# Designing a minibinder against 4-oxalocrotonate tautomerase

A site built from a β-strand and neighbouring helices poses a mixed chemical problem. Backbone groups need hydrogen-bond partners, hydrophobic side chains need cover, and charges need water or a countercharge. Here that site belonged to 4-oxalocrotonate tautomerase from Pseudomonadota, and the binder had 74 residues.

Target sequence: MAHHNRRTPSHTSQTRRRHMPTLRVELLEGRTPEQKKALVRALTQAVVDTLGSKPESVDVLLFDIKRQDWATGGQLWSERS

Starting binder: PPDDRLRPDLSVDDDGTFTLRVNDREVLRAKPDDPSVQVTREGNVVRFYWPDKGREKIIKAEADGDVITLSIMN

Co-folded model of the target and the binder:
Amino acid sequence: MAHHNRRTPSHTSQTRRRHMPTLRVELLEGRTPEQKKALVRALTQAVVDTLGSKPESVDVLLFDIKRQDWATGGQLWSERS
Amino acid sequence: PPDDRLRPDLSVDDDGTFTLRVNDREVLRAKPDDPSVQVTREGNVVRFYWPDKGREKIIKAEADGDVITLSIMN
């Protein structure tokens, strides 16, 4: 049985402006510049599409973290290999 | 307060493909390159484990106000 989409057009989604979301991305070291570029573009586009933000208002911060500086469960990632 | 928060959600398909959504819209989709992966999910944390390689990957997504923090460890 097909479900009808009962979505009512919402004017409130169009009234948002000046939303300046920030995405903080913590990356364990090892990503290439091309991988980082692709990630930034995908995240920016998704925020634009979901919140109506202007692309220039979306901040994506990449934190490239050394294995010796990142711990999970009390253990540094440098200790895992 | 307006409903303008960023709401991240991590989900994993049966084949190990993970999807990050923000406010119900797909932001990122990635399939593991090795299908022998074991995937576990606990809230906003997804763990991938390859027992034959001893490899691990952890993805976390959290939101606080206008900020999403995405952590990728492997």
């Amino acid at each position: 049985m097909a479900h009808h989409n009962r979505r009512t057009p919402s004017h409130t989604s169009q009234t948002r402006r000046r939303h300046m979301p920030t995405l903080r991305v913590e990356l364990l070291e090892g990503r290439t510049p091309e991988q980082k570029k692709a990630l930034v573009r995908a995240l920016t586009q998704a925020v634009v599409d979901t919140l109506g933000s202007k692309p220039e208002s979306v901040d994506v911060l990449l934190f490239d973290i050394k294995r010796q500086d990142w711990a999970t469960g009390g253990q540094l990632w440098s200790e895992r290999s | 307060p307006p409903d303008d928060r960023l709401r991240p959600d991590l989900s994993v398909d049966d084949d190990g493909t993970f999807t990050l959504r923000v406010n119900d819209r797909e932001v990122l989709r990635a399939k593991p390159d090795d299908p022998s992966v074991q995937v576990t999910r606990e809230g906003n944390v997804v763990r991938f484990y390859w027992p034959d390689k001893g490899r691990e990957k952890i993805i976390k997504a959290e939101a606080d106000g206008d900020v999403i923090t995405l952590s990728i460890m492997n």

All structures and binding changes were computed, with nothing measured at the bench. Each step modified the parent sequence, meaning the best design up to that point.

## Step 1: D24->G

Binder D24 sat in a loop without steady target contact. With D24->G introduced, predicted binding held about steady. Glycine made no steady contact either, suggesting that this side chain mattered little. The swap was not kept.

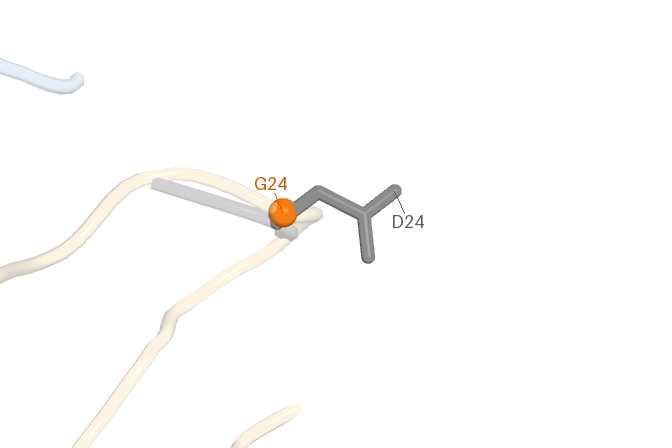
D24->G, with the old binder laid onto the new pose, the old side chain gray and the new residue orange; target residues, blue in close-ups, are too distant to appear. In every panel, a dashed line is a polar contact in that particular model; the text goes by what most predictions agree on, which may be fewer bonds.

## Step 2: M73->D

On binder strand 7, M73 lay against target L28, W70 and W77. The predicted outcome of M73->D was a loss of affinity. No reliable pose emerged, but a short, charged side chain was probably a poor substitute among these hydrophobic neighbours.

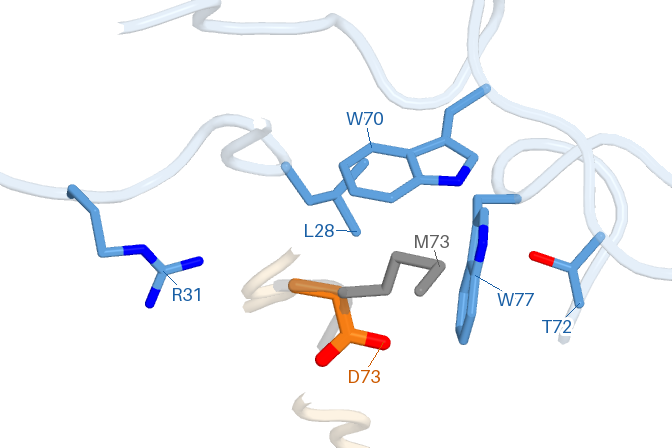
M73->D beside target L28, R31, W70, T72 and W77.

## Step 3: D4->K

Binder loop residue D4 rested against target R16. In the D4->K variant, modelled binding was about as strong as in the parent sequence. Lysine only grazed target L51, while binder L6, N23 and R25 gained contacts with target V47, T50 and A46, respectively. These additions brought no clear benefit, and the swap was dropped.

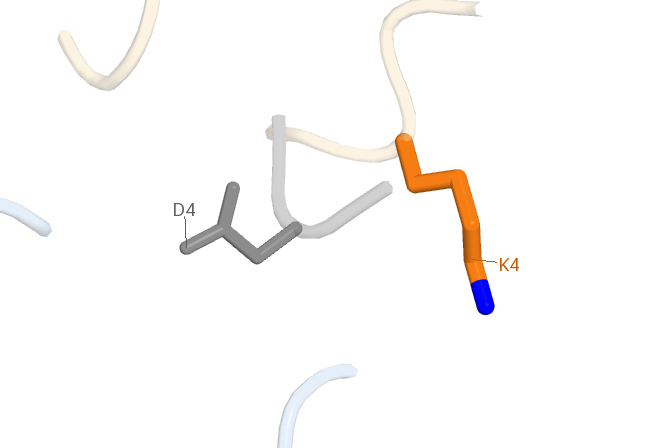
D4->K, with the old binder laid onto the new pose and no target residue near enough to draw.

## Step 4: I58->Y

I58, on binder strand 6, packed against target W77. For I58->Y, the prediction was weakened binding relative to the parent sequence. The complex could not be placed confidently. Tyrosine may have been too bulky or too polar for the space beside the tryptophan.

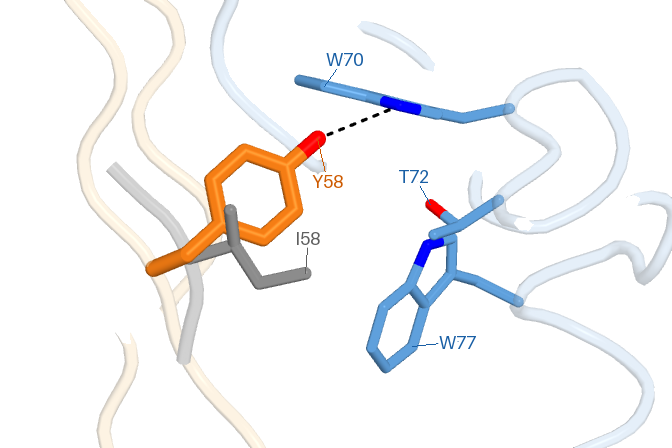
I58->Y with target W70, T72 and W77.

## Step 5: T69->W + I72->Y

On binder strand 7, T69 brushed target R24 and E26, while I72 formed backbone hydrogen bonds with target E26 and L28 and packed against L27. Introducing both swaps gave far looser predicted binding and no dependable pose. Large rings may have disrupted the strand pairing, though neither swap was tested alone.

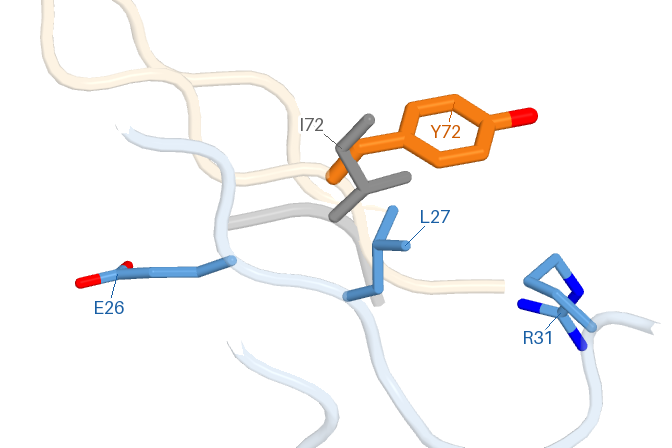
I72->Y near target E26, L27 and R31.

## Step 6: R25->K + I68->Q

R25, on binder strand 3, formed a salt bridge with target D49 and touched T50. Binder I68, on strand 7, paired through its backbone with target T22 and R24. The predicted outcome was a large loss of affinity, with the geometry unresolved. Either the shorter cation or the polar glutamine could have contributed.

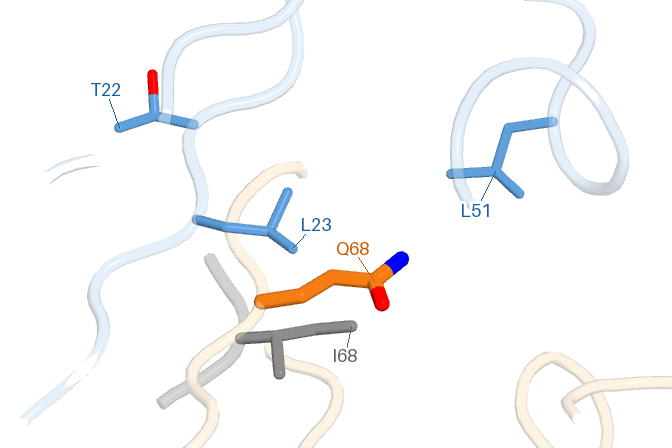
I68->Q alongside target T22, L23 and L51.

## Step 7: T69->K + I72->Y

Binder T69 lightly touched target R24 and E26, and binder I72 lay against target L27 within the paired strands. This double variant was predicted to bind far more weakly than the parent sequence and had no trustworthy pose. The tyrosine shared with step 5 was a plausible cause, although both T69 replacements might also have hurt.

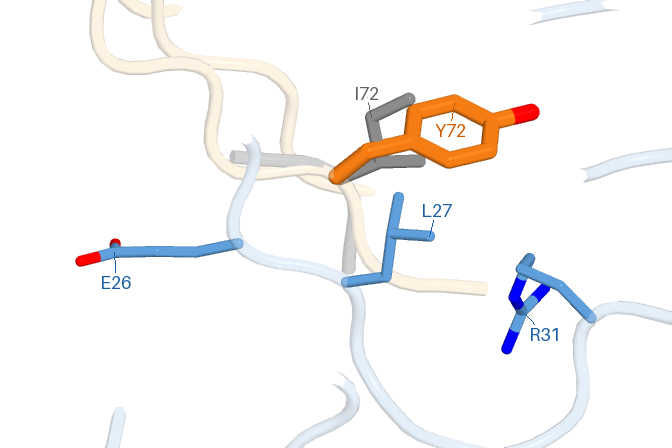
I72->Y, from the pair with T69->K, beside target E26, L27 and R31.

## Step 8: E26->D + I58->E

The binder's own E26, on strand 3, had no steady target contact, whereas its I58 met target W77. The computed call for the pair was weakened binding. With no convincing pose, the likeliest inference was that a carboxylate suited the tryptophan poorly, but the swaps were not separated.

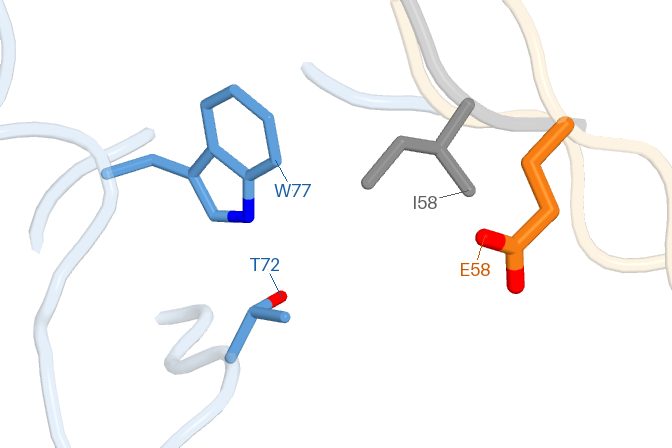
I58->E next to target T72 and W77.

## Step 9: D66->L

D66, in the binder loop before strand 7, shared a backbone hydrogen bond with target T22. Introducing leucine loosened predicted binding and left the pose uncertain. That contact did not explain the loss, since leucine has the same backbone groups. The loop may have preferred a small polar residue.

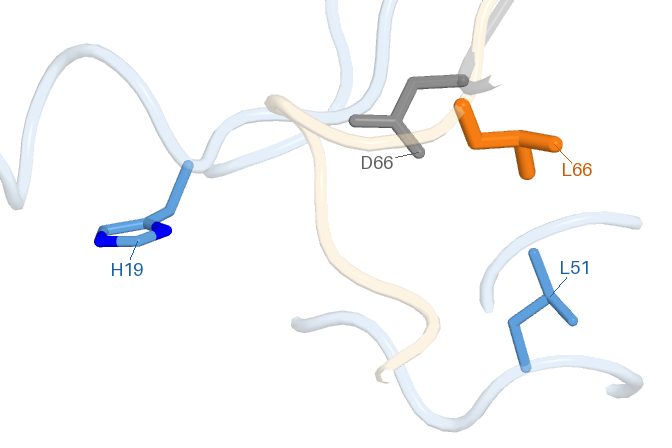
D66->L with target H19 and L51.

## Step 10: R25->M + I72->T

Binder R25 engaged target D49 and T50, while binder I72 covered target L27 and hydrogen-bonded to the backbone on either side. The predicted outcome was a loss of affinity, without a reliable pose. Methionine cannot form a salt bridge and threonine offers less hydrophobic surface, so either could have been responsible.

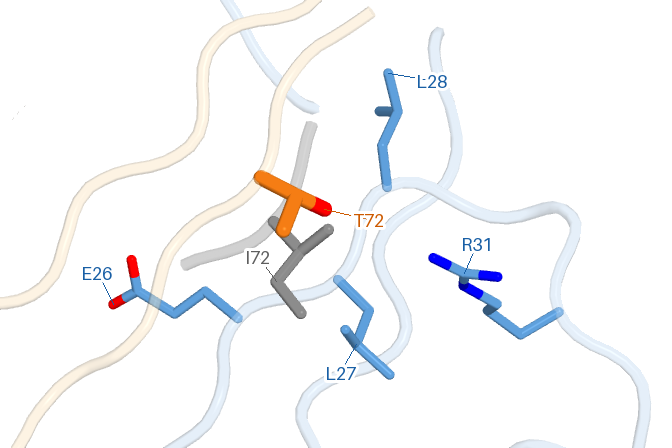
I72->T beside target E26, L27, L28 and R31.

## Step 11: I68->Q

Binder I68, the backbone partner of target T22 and R24, was now changed alone. In the I68->Q variant, modelled binding was far weaker than in the parent sequence, and no confident arrangement was found. Glutamine therefore sufficed for a loss like that in step 6. The position apparently needed a hydrophobic side chain, whether for the interface or the binder's own fold.

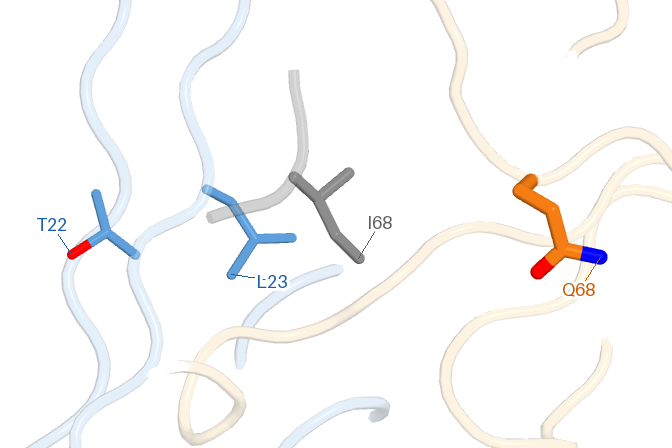
I68->Q laid onto the earlier design's pose, with target T22 and L23.

## Step 12: I58->K + D66->G

Binder I58 leaned on target W77, and binder D66 bonded to the backbone of target T22. Together, the swaps were predicted to weaken binding. The new contacts could not be established. A charge beside the tryptophan or a floppier loop could each have accounted for the result.

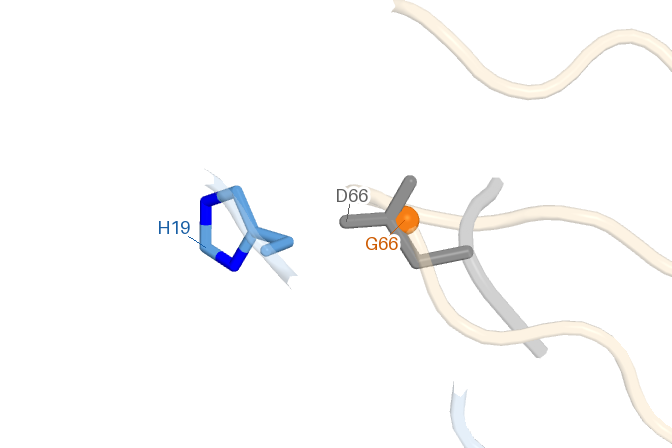
D66->G near target H19.

## Step 13: I68->N + N74->H

Binder I68 paired with target T22 and R24, while the binder's terminal N74 hydrogen-bonded to target R31. With both swaps in place, predicted binding became much looser and the pose unreliable. Another amide at position 68 echoed step 11, making it the likelier cause, though histidine was not ruled out.

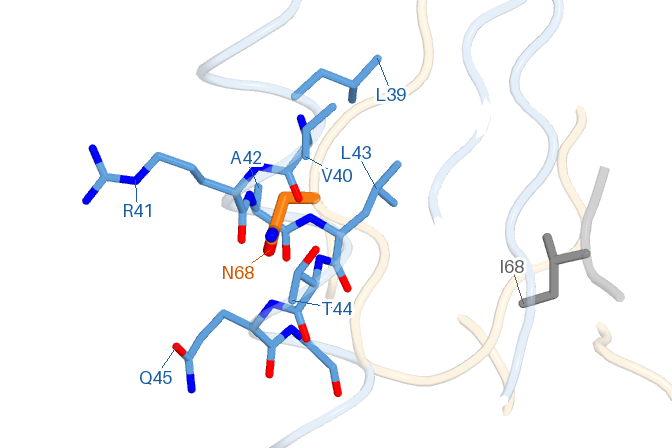
I68->N laid onto the earlier design's pose, with target residues L39 through A46.

## Step 14: V27->R

V27, on binder strand 3, sat against A46 in a target helix. The predicted outcome of V27->R was a large loss of affinity. No dependable complex emerged, plausibly because a long, charged arginine could neither fit nor stay hydrated where valine had met the helix.

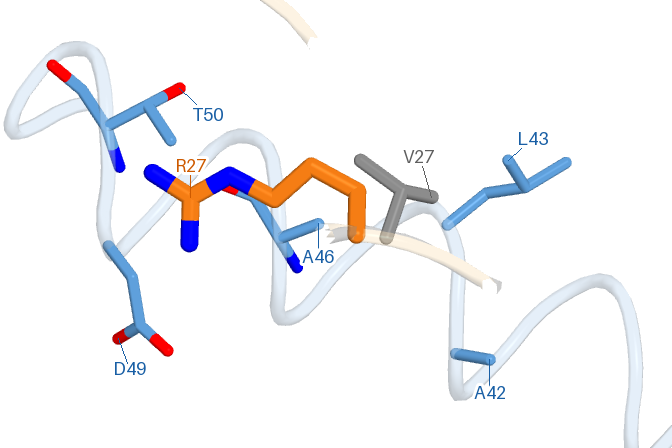
V27->R laid onto the earlier design's pose, with target A42, L43, A46, D49 and T50.

## Step 15: V22->Y + T69->D

V22, on binder strand 2, had no lasting target contact, and binder T69 only skimmed target R24 and E26. The variant was expected to bind far more weakly than the parent sequence, and its pose was uncertain. Those sparse contacts did not explain the drop. Tyrosine might have disturbed the binder's fold, or aspartate, a poor strand former, might have weakened the pairing.

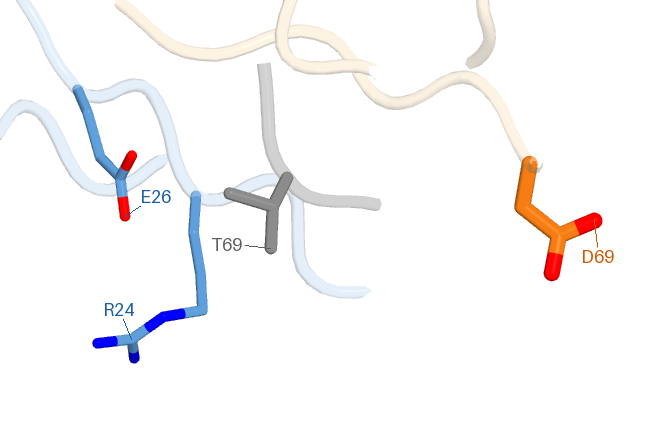
T69->D laid onto the earlier design's pose, with target R24 and E26.

## Step 16: E56->A

E56, on binder strand 6, formed a salt bridge with target R80. The computed call for E56->A was weakened binding, with no well-defined pose. Losing the charge pair was the simplest explanation. The starting design remained the parent sequence.

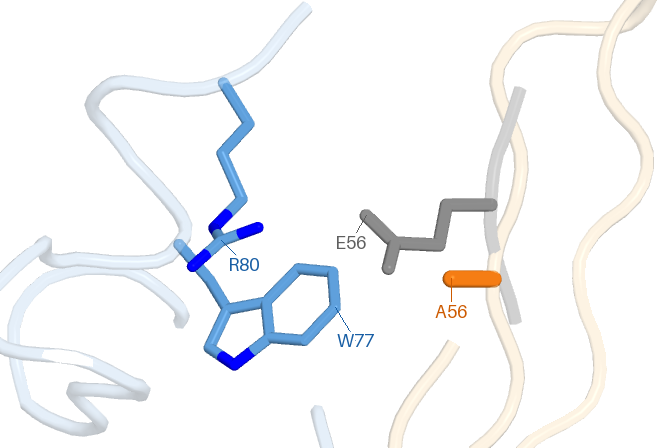
E56->A beside target W77 and R80.

## Step 17: E62->T + I68->L

E62, on binder strand 6, lacked steady target contact, while binder I68 made its backbone bonds to target T22 and R24. Introducing both swaps gave much tighter predicted binding, and this variant became the parent sequence.

L68 kept those bonds and added packing against target L23, whereas T62 still had no steady partner. Binder R25, V27 and D66 gained packing with target A46, A42 and P21, respectively, and binder V67 lost its contact with target R24. Leucine branches farther from the backbone than isoleucine, which may have let it reach L23 while staying hydrophobic. That reading remained an inference, because neither swap was isolated.

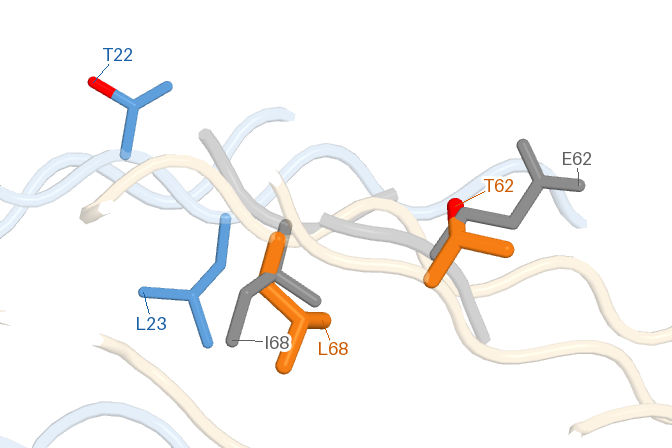
E62->T + I68->L, with target T22 and L23.

## Step 18: L20->F

L20, on binder strand 2, had no persistent contact with the target. The predicted outcome of L20->F was a gain of affinity, and the swap joined the parent sequence.

F20 just reached target L43. Binder T69 settled against target R24, while binder V67 and L70 lost packing with target T22 and V25, respectively. So faint a new contact hardly explained the gain alone. The larger ring may have filled space near the helix and adjusted how the binder's sheet sat.

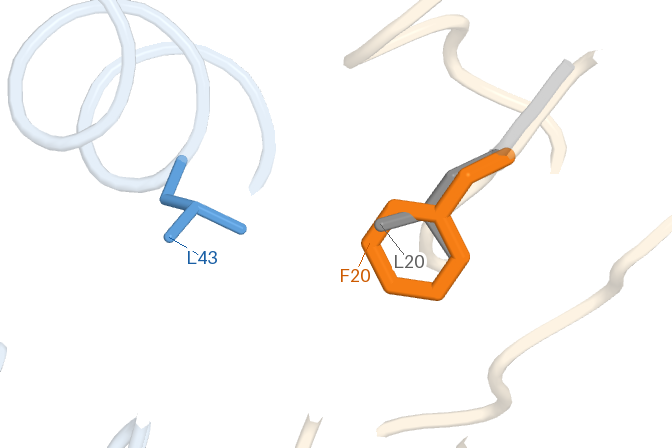
L20->F next to target L43.

## Step 19: D66->S + N74->D

In the current parent sequence, binder D66 hydrogen-bonded to target H19, packed against H19 and P21, and paired with the T22 backbone. Binder N74 hydrogen-bonded to target R31 and made a backbone hydrogen bond to R67. In the double variant, predicted binding was about as strong as before, so neither swap was kept.

S66 retained only the T22 bond, and D74 formed a salt bridge with target R31 but lost R67. The charge pair may have offset the lost contacts, or both swaps may have mattered little.

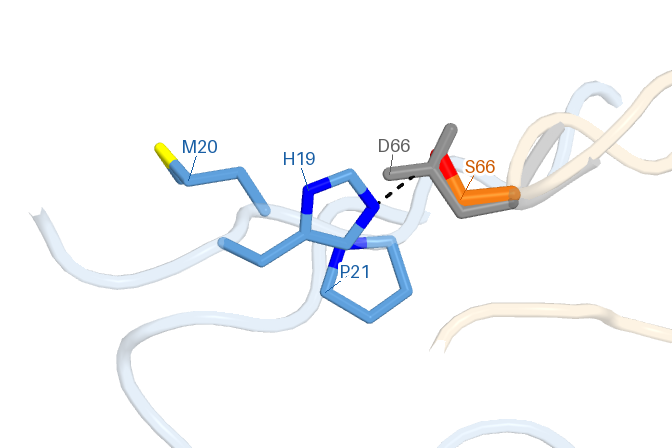
D66->S with target H19, M20 and P21.

## The resulting design

The best design came from step 18 and carried L20->F + E62->T + I68->L. It was predicted to bind far better than the start, with a confidently modelled interface.

Final binder: PPDDRLRPDLSVDDDGTFTFRVNDREVLRAKPDDPSVQVTREGNVVRFYWPDKGREKIIKATADGDVLTLSIMN

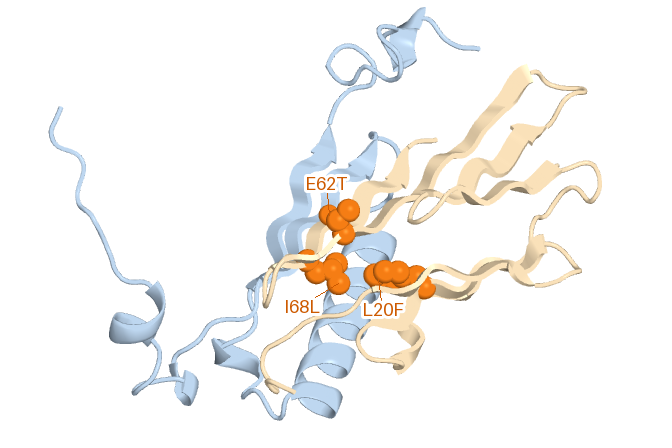
The whole final complex, with the target pale blue, the binder pale orange and the side chains changed by L20->F + E62->T + I68->L as orange spheres.

## What this target wanted from a binder

The predictions favored a binder strand whose backbone, at positions 66, 68, 70 and 72, paired with target T22, R24, E26 and L28. Hydrophobic side chains backed up that pairing: binder L68 against target L23, I72 against L27, and M73 among L28, W70 and W77. Leucine at 68, introduced alongside T62, accompanied the large predicted gain, while every variant with an amide there fared far worse.

Around this strand, the models favored compact aliphatic residues at binder 27, facing the target helix, and at 58, facing target W77, plus phenylalanine at 20. Binder E56 was best left acidic for target R80. Binder R25 kept its salt bridge with target D49, although its value was never isolated.

The predictions argued against arginine at binder 27, aspartate at 73, tyrosine at 58 and leucine at 66. Evidence from paired swaps also discouraged charges at 58, tyrosine or threonine at 72, and bulky or charged residues at 69. Binder loop positions 4 and 24 each tolerated the one swap tried, making them the more promising places to vary without costing predicted affinity.